Engineer: The target is ribosome-binding factor A from the Patescibacteria group: MFSRIDRLNELLKREIGEILLKEEDFDRDILVTITEVDVSGDLSEAKVFVSVMPANRRQEIMRSLNSDIYEIQKMLDRKLNIKKVPKIIFYEEKRVEEAGRIEELISKIHKDDS

The starting antibody Fv, with each chain numbered sequentially, is: VH: QVQLVQSGAEVKKPGSSVKVSCKASGGTLSYGAVSWVRQAPGQGLEWMGWIFVAAGLTNYAQKFQGRVIITADESSNTAYMELNSLKSEDTAVYYCAKAPNPYDSDDDVDVGPAFNIWGQGTMVTVSS VL: DIVLTQTPLSLPVSLGDQASISCRSSQSLLDDDGDTTLHWYLQKPGQSPKLLIYKVSNRFSGVPDRFSGSGSGTDFTLKISRVEAEDLGVYFCSQDLKDSPYTFGAGTKLELK

Folding the sequences together gives this model.
Amino acid sequence: MFSRIDRLNELLKREIGEILLKEEDFDRDILVTITEVDVSGDLSEAKVFVSVMPANRRQEIMRSLNSDIYEIQKMLDRKLNIKKVPKIIFYEEKRVEEAGRIEELISKIHKDDS
Amino acid sequence: QVQLVQSGAEVKKPGSSVKVSCKASGGTLSYGAVSWVRQAPGQGLEWMGWIFVAAGLTNYAQKFQGRVIITADESSNTAYMELNSLKSEDTAVYYCAKAPNPYDSDDDVDVGPAFNIWGQGTMVTVSS
Amino acid sequence: DIVLTQTPLSLPVSLGDQASISCRSSQSLLDDDGDTTLHWYLQKPGQSPKLLIYKVSNRFSGVPDRFSGSGSGTDFTLKISRVEAEDLGVYFCSQDLKDSPYTFGAGTKLELK
């Protein structure tokens, strides 16, 4: 059974993802994905981890999200329509990027051995 | 049109529990908080707590903390309020009331958490 | 908790009269989004409450324009320009300010003289 926090994390992930798809104007070649939401124990804040591909567009997209964060929060508040919605904070998700870098480095090591 | 239909009147003895249901039709309970509000005979309105059904998130008034349990069953579109350790002063009409669902009809989403839809009420009488 | 004080508690009227009901809050109801979270409900005899006015002055869907709300900060007023028989009942103000429990005024009974 999911805890109340787990259910809220999944709900926020879905609803924020929907807001970003409908309201943000990202280039077609950029994939922006919410990978995880982590609501604080007191429900005051929600860390929203964002993956951006290709990685060279990540800083641009993160700046755009942070520039729009107040409006994104307002849309989220209206969608949930409860007295207190956690304040969202966007974080970079780097785990996929790090796995790919490690695989690339391993590939270069194998080429040198051959 | 969204409607809330509550379960029927109940007569209870002190120390027992009551569970009142609130079934929605014409819209989902999943968004917009569902509150429980009671009204003792000849008295005003008293908020007891709410549930946000989509996340199972609840909040209870301090007075009822530890005695009230608010739940929901999304598959039957029904919210429930259980009040334990009943006393004679718990004799009241119990209402469910709903804040707007922004995905329902053209109801004004700017209403916010005000209660735009109320159930018909459930009389609970606690007598020895 | 935020206390809402309604006056008068009983308001006898004749049909066609203007009626005025006051609600005073123990603190400002202005939230950090710029909304003032004061609402009015009407409960007719034998019925559940129904939303009448939200956020001080906005009439809910289907509410006649003879109803108007006004006020700011802590002082709010509901006015009925010409009372009709269907307007009789008990009027409650309520508030839903963030981080506070919902509270209601004690009610004002609008009744025939």

Analyst: All structures and binding changes here are computational predictions rather than experimental observations.

Engineer: The first variant changes heavy phenylalanine 52 to leucine. That CDR-H2 ring rests against target Leu11, Leu80 and Ile82. What happens?

Analyst: The predicted effect is negative, so Phe52 stays. The variant has no reliably modelled pose, but leucine may be too small to cover this hydrophobic patch.

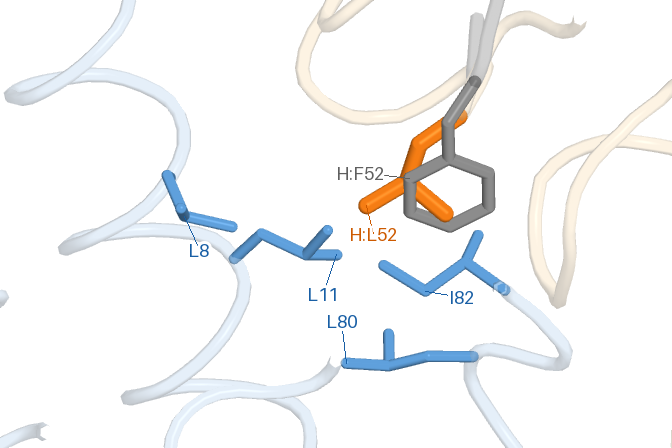
Heavy phenylalanine 52 to leucine, with the old side chain gray, the new one orange, and target Leu8, Leu11, Leu80 and Ile82 blue. In every panel, a dashed line is a polar contact in that particular model; the text counts only contacts that most of the models share.

Engineer: What about heavy tyrosine 103 to glutamate, in CDR-H3? The tyrosine lies against target Lys79 and hydrogen-bonds to it.

Analyst: This has a positive predicted effect and becomes the best design so far. Glu103 makes no steady target contact here, while the heavy Ala54 backbone gains a hydrogen bond to target Arg7. A negative charge may suit the basic stretch around target Lys79.

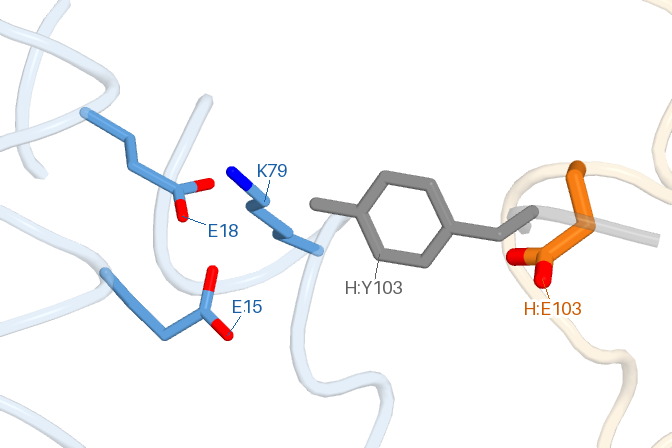
Heavy tyrosine 103 to glutamate, with target Glu15, Glu18 and Lys79.

Engineer: And heavy alanine 33 to tyrosine? This CDR-H1 alanine only grazes target Asn81 and Ile82.

Analyst: The predicted effect is about neutral, and the edit is not kept. Tyr33 packs against target Ile82 and Lys83 and hydrogen-bonds to that lysine's backbone, while light Asp33 is no longer near the like-charged target Asp77. These contacts don't explain the lack of gain.

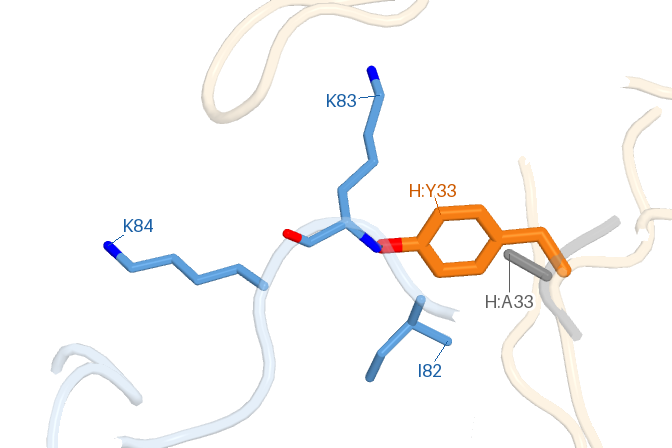
Heavy alanine 33 to tyrosine, with target Ile82, Lys83 and Lys84.

Engineer: Next is heavy tyrosine 31 to leucine, in CDR-H1. The tyrosine touches target Leu11 and Glu15, hydrogen-bonding to the latter.

Analyst: Here the predicted effect is strongly negative, with no dependable pose. Leucine lacks both the ring and the hydroxyl, and either loss could matter.

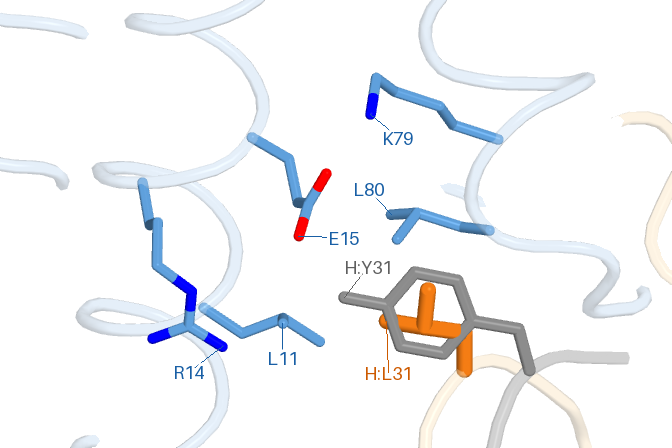
Heavy tyrosine 31 to leucine, with target Leu11, Arg14 and Glu15.

Engineer: With those same contacts at stake, what does heavy tyrosine 31 to glycine do?

Analyst: Its predicted effect is negative, so Tyr31 remains. The pose is uncertain, but removing the side chain presumably costs its packing and hydrogen bond. Why leucine fares worse than glycine is unclear.

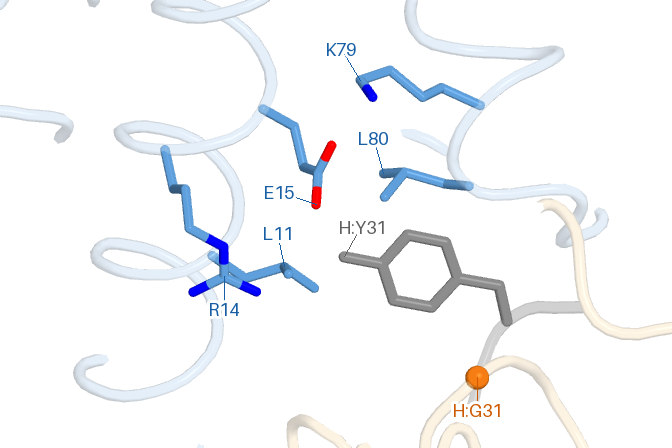
Heavy tyrosine 31 to glycine, with target Leu11, Arg14 and Glu15.

Engineer: How about light aspartate 96 to valine? This CDR-L3 residue only brushes target Lys83.

Analyst: The predicted effect is large and negative, and Asp96 stays. No trustworthy pose emerges. A carboxylate near that lysine may offer more attraction than the slight contact suggests, or it may support the loop's shape.

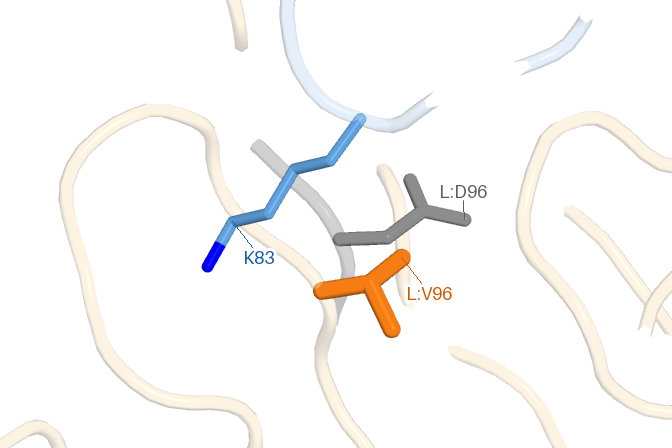
Light aspartate 96 to valine, with target Lys83.

Engineer: One variant combines heavy tyrosine 31 to phenylalanine, glycine 32 to lysine, phenylalanine 52 to glutamine and proline 102 to leucine. The aromatics make the contacts already described, Gly32 shares a backbone hydrogen bond with target Leu80, and Pro102 leans on target Lys79.

Analyst: Together they have a strongly negative predicted effect, and none is kept. The binder cannot be placed confidently. Losing the hydroxyl and putting a polar group on the hydrophobic patch are plausible costs, but no single edit can be blamed.

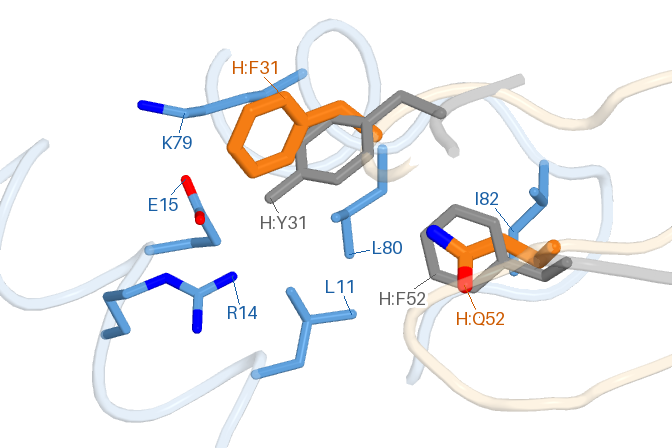
Heavy tyrosine 31 to phenylalanine and phenylalanine 52 to glutamine, with target Leu11, Glu15, Leu80 and Ile82.

Engineer: What of heavy leucine 57 to tryptophan, threonine 58 to isoleucine, alanine 99 to threonine and proline 102 to glutamate? Leu57 sits against target Leu43 and Pro102 against target Lys79, while Thr58 and Ala99 skim target Arg4 and Asn81, respectively.

Analyst: The predicted effect is sharply negative, so the set is dropped. Tryptophan might crowd the interface, though with simultaneous edits and no reliable pose, that is a guess.

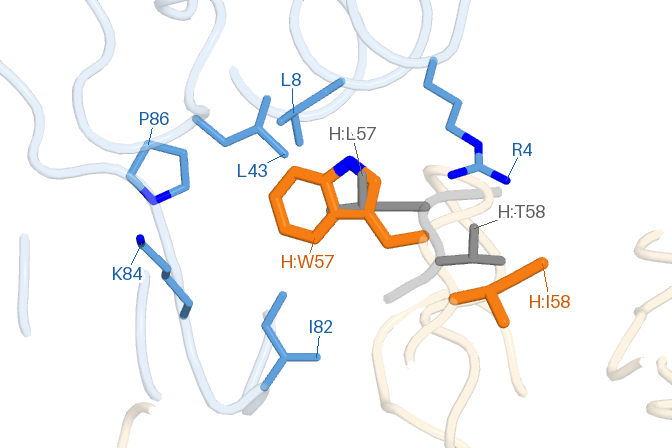
Heavy leucine 57 to tryptophan and threonine 58 to isoleucine, with target Arg4, Leu8 and Leu43.

Engineer: Now take heavy valine 53 to proline, glycine 56 to isoleucine, leucine 57 to isoleucine and proline 102 to valine. Val53 just reaches target Arg7, and Gly56 grazes target Arg4 and Arg7. Leu57 and Pro102 pack as before.

Analyst: A strongly negative predicted effect leaves the best design so far unchanged. The pose is unresolved. Replacing glycine and moving prolines could reshape the loops, but the individual effects can't be separated.

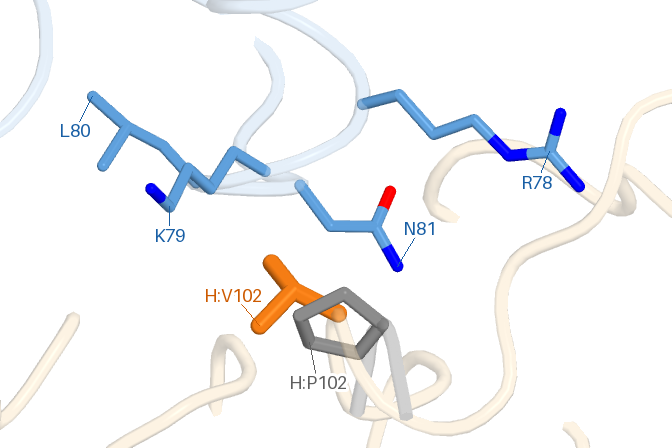
Heavy proline 102 to valine, overlaid on the earlier design's pose, with target Arg78, Lys79, Leu80 and Asn81.

Engineer: And heavy valine 53 to glutamate alone, at that faint contact with target Arg7?

Analyst: The predicted effect is very negative, and the edit is discarded. There is no convincing pose to explain it. Despite the nearby arginine, this position may need a compact nonpolar residue to support CDR-H2.

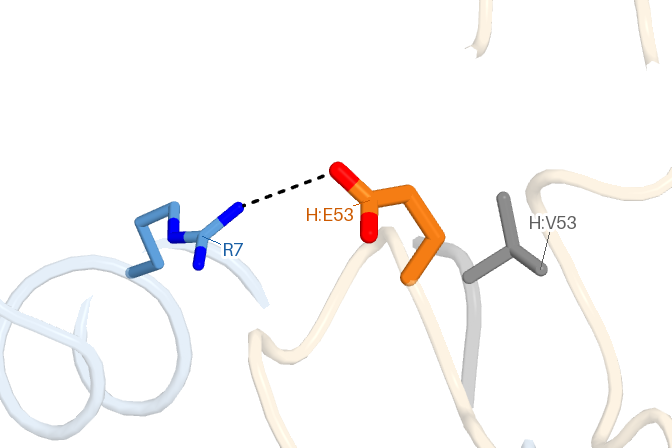
Heavy valine 53 to glutamate, with target Arg7.

Engineer: What about heavy proline 100 to isoleucine? Its CDR-H3 backbone hydrogen-bonds to target Asn81.

Analyst: The predicted effect is positive, making this the best design so far. That bond persists, heavy Asn101 gains a hydrogen bond to target Asn81, and heavy Gly112 loses its own. Heavy Pro102 shifts from target Lys79 to Arg78 and Asn81. Removing proline's constraint may let the loop settle differently.

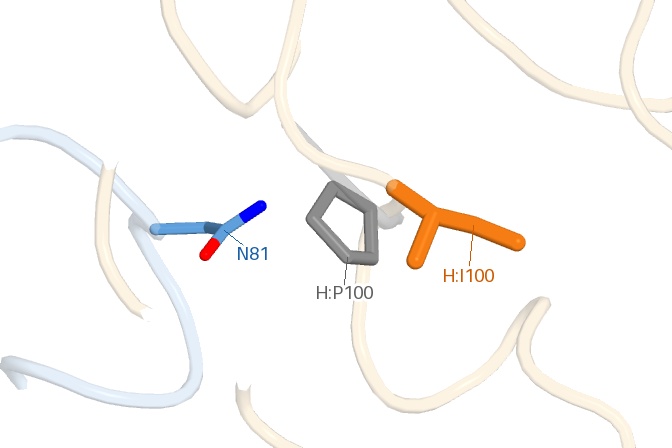
Heavy proline 100 to isoleucine, with target Asn81.

Engineer: Next come heavy alanine 55 to glutamate and aspartate 108 to glutamate, with light leucine 97 to aspartate and lysine 98 to tyrosine. Heavy Ala55 touches target Leu8, and heavy Asp108 forms a salt bridge and backbone hydrogen bond with target Arg78. The light Leu97 backbone bonds to target Lys83, and light Lys98 lies near target Lys87.

Analyst: Their combined predicted effect is strongly negative, so none carries forward. Without a credible pose the cause is open, though a charge against hydrophobic target Leu8 could be costly.

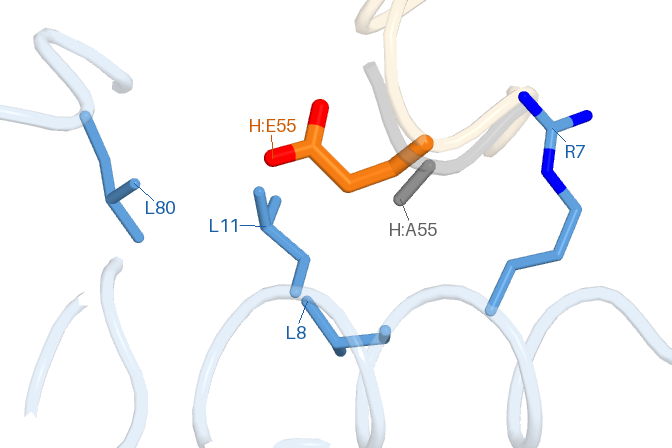
Heavy alanine 55 to glutamate, overlaid on the earlier design's pose, with target Arg7, Leu8 and Leu11.

Engineer: How do heavy phenylalanine 52 to methionine and leucine 57 to methionine fare with light leucine 97 to tryptophan and lysine 98 to serine? Heavy Leu57 now contacts target Arg4, Leu8 and Leu43, and the others sit as described.

Analyst: The predicted effect is heavily negative, and these are dropped. The binding geometry is uncertain. Flexible methionine may replace the ring poorly, consistent with leucine at heavy 52, but the other edits could contribute.

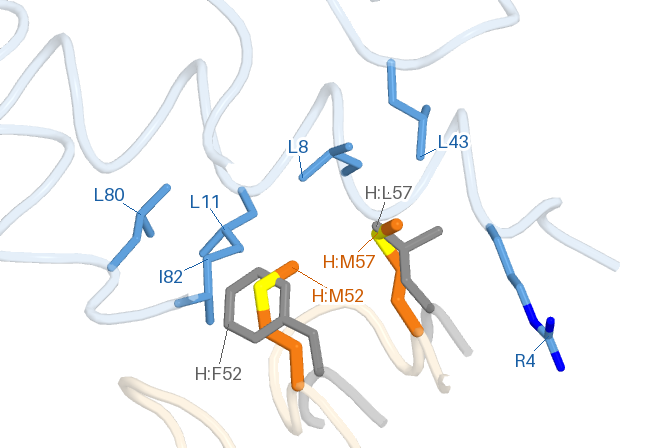
Heavy phenylalanine 52 to methionine and leucine 57 to methionine, with target Leu8, Leu11, Leu43, Leu80 and Ile82.

Engineer: And light serine 100 to alanine, in CDR-L3? The serine's backbone hydrogen-bonds to target Lys83.

Analyst: With a positive predicted effect, this becomes the best design so far. Ala100 has no stable target contact, but light Asp96 gains a salt bridge and backbone hydrogen bond to target Lys83. Light Leu97 loses its bond to that lysine, light Asp99 its salt bridge to target Lys84, and heavy Tyr31 its packing on target Leu11. The loop may rearrange to favor the new charge pair.

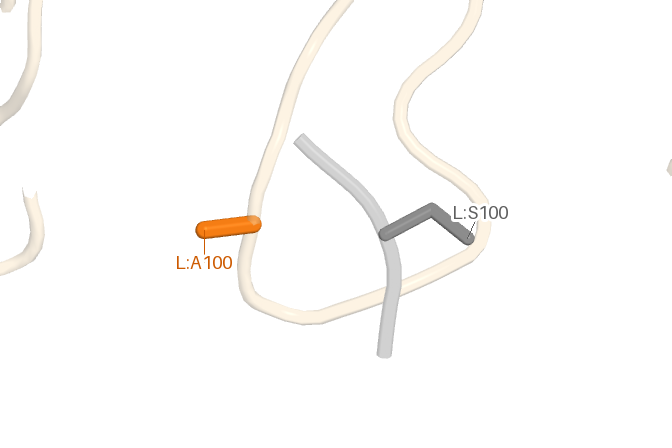
Light serine 100 to alanine, with the old binder overlaid on the new pose and no target residue close enough to draw.

Engineer: Consider heavy alanine 33 to tyrosine, valine 53 to proline, isoleucine 100 to threonine and valine 109 to aspartate. Ala33 grazes target Asn81 and Ile82, and the Val53 backbone now bonds to target Arg7. Ile100 only brushes target Asn81, and Val109 has no lasting contact.

Analyst: The predicted effect is positive, and all four enter the best design so far. Tyr33 packs against target Ile82 and Lys83 and bonds to the lysine's backbone, while light Asp96 gains packing on that lysine. Contacts at the other edited positions are unchanged. Tyr33 alone was neutral in an earlier design, so the gain may depend on the combination or on edits kept since.

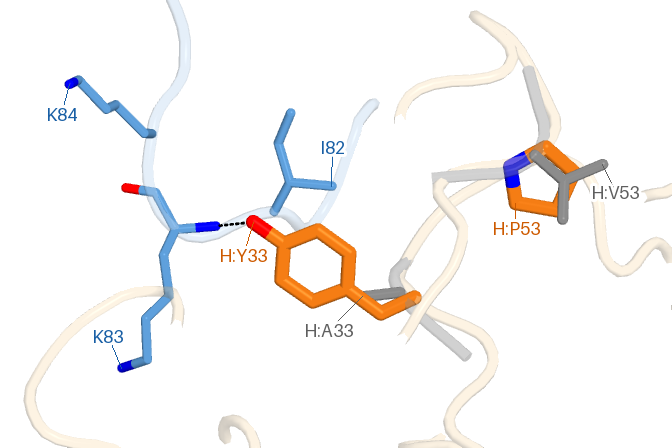
Heavy alanine 33 to tyrosine and valine 53 to proline, with target Ile82, Lys83 and Lys84.

Engineer: What about heavy tyrosine 31 to histidine? The tyrosine now rests on target Glu15, Lys79 and Leu80, still hydrogen-bonding to Glu15.

Analyst: That has a negative predicted effect, so Tyr31 stays. Histidine keeps the hydrogen bond and adds one to the target Lys79 backbone, but no longer packs on Glu15. Heavy Glu103 also loses the packing it has acquired on target Lys79. The larger tyrosine probably fills this site better.

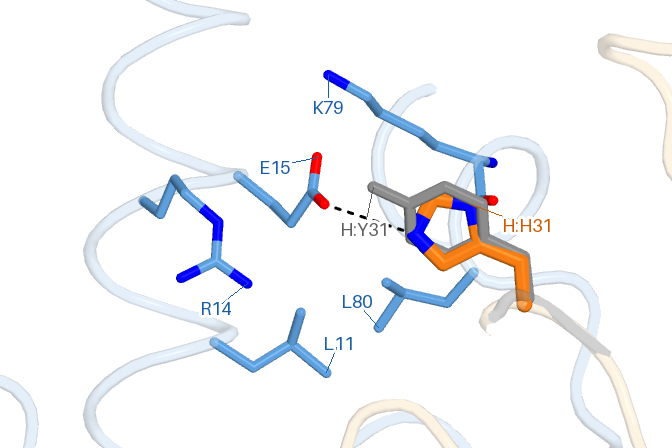
Heavy tyrosine 31 to histidine, with target Glu15, Lys79 and Leu80.

Engineer: Which design is best overall?

Analyst: It carries heavy Tyr33, Pro53, Thr100, Glu103 and Asp109, plus light Ala100. Relative to the start, the predicted effect is strongly positive, and the interface is modelled with confidence. Its sequence is: VH: QVQLVQSGAEVKKPGSSVKVSCKASGGTLSYGYVSWVRQAPGQGLEWMGWIFPAAGLTNYAQKFQGRVIITADESSNTAYMELNSLKSEDTAVYYCAKATNPEDSDDDDDVGPAFNIWGQGTMVTVSS VL: DIVLTQTPLSLPVSLGDQASISCRSSQSLLDDDGDTTLHWYLQKPGQSPKLLIYKVSNRFSGVPDRFSGSGSGTDFTLKISRVEAEDLGVYFCSQDLKDAPYTFGAGTKLELK

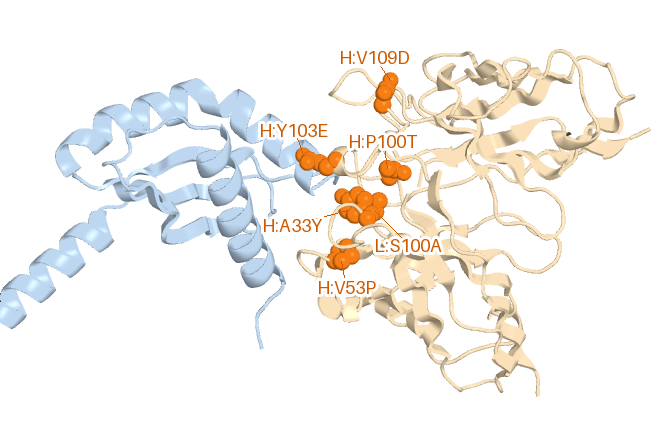
The whole final complex, with the target pale blue, the binder pale orange and side chains that differ from the start as orange spheres.

Engineer: So what does this target want from a binder?

Analyst: The predictions favor phenylalanine at heavy 52 against target Leu11, Leu80 and Ile82, with small heavy Ala54 and Ala55 on target Leu11 and Leu8. They favor tyrosine at heavy 31, packing and hydrogen-bonding at target Glu15, beside heavy Gly32 and its backbone bond to target Leu80.

Acidic residues appear to suit the target's basic stretch, with light Asp96 at target Lys83 and heavy Glu103 at target Lys79. Heavy Asn101 and Pro102 engage target Asn81, and heavy Tyr33 fits against target Ile82 and Lys83, though it shows no benefit alone.

The predictions argue against shrinking the aromatics at heavy 31 and 52, putting glutamate at heavy 53, or making light 96 hydrophobic. Every combination replacing heavy Leu57 or Pro102 also fares much worse, although neither position is changed alone.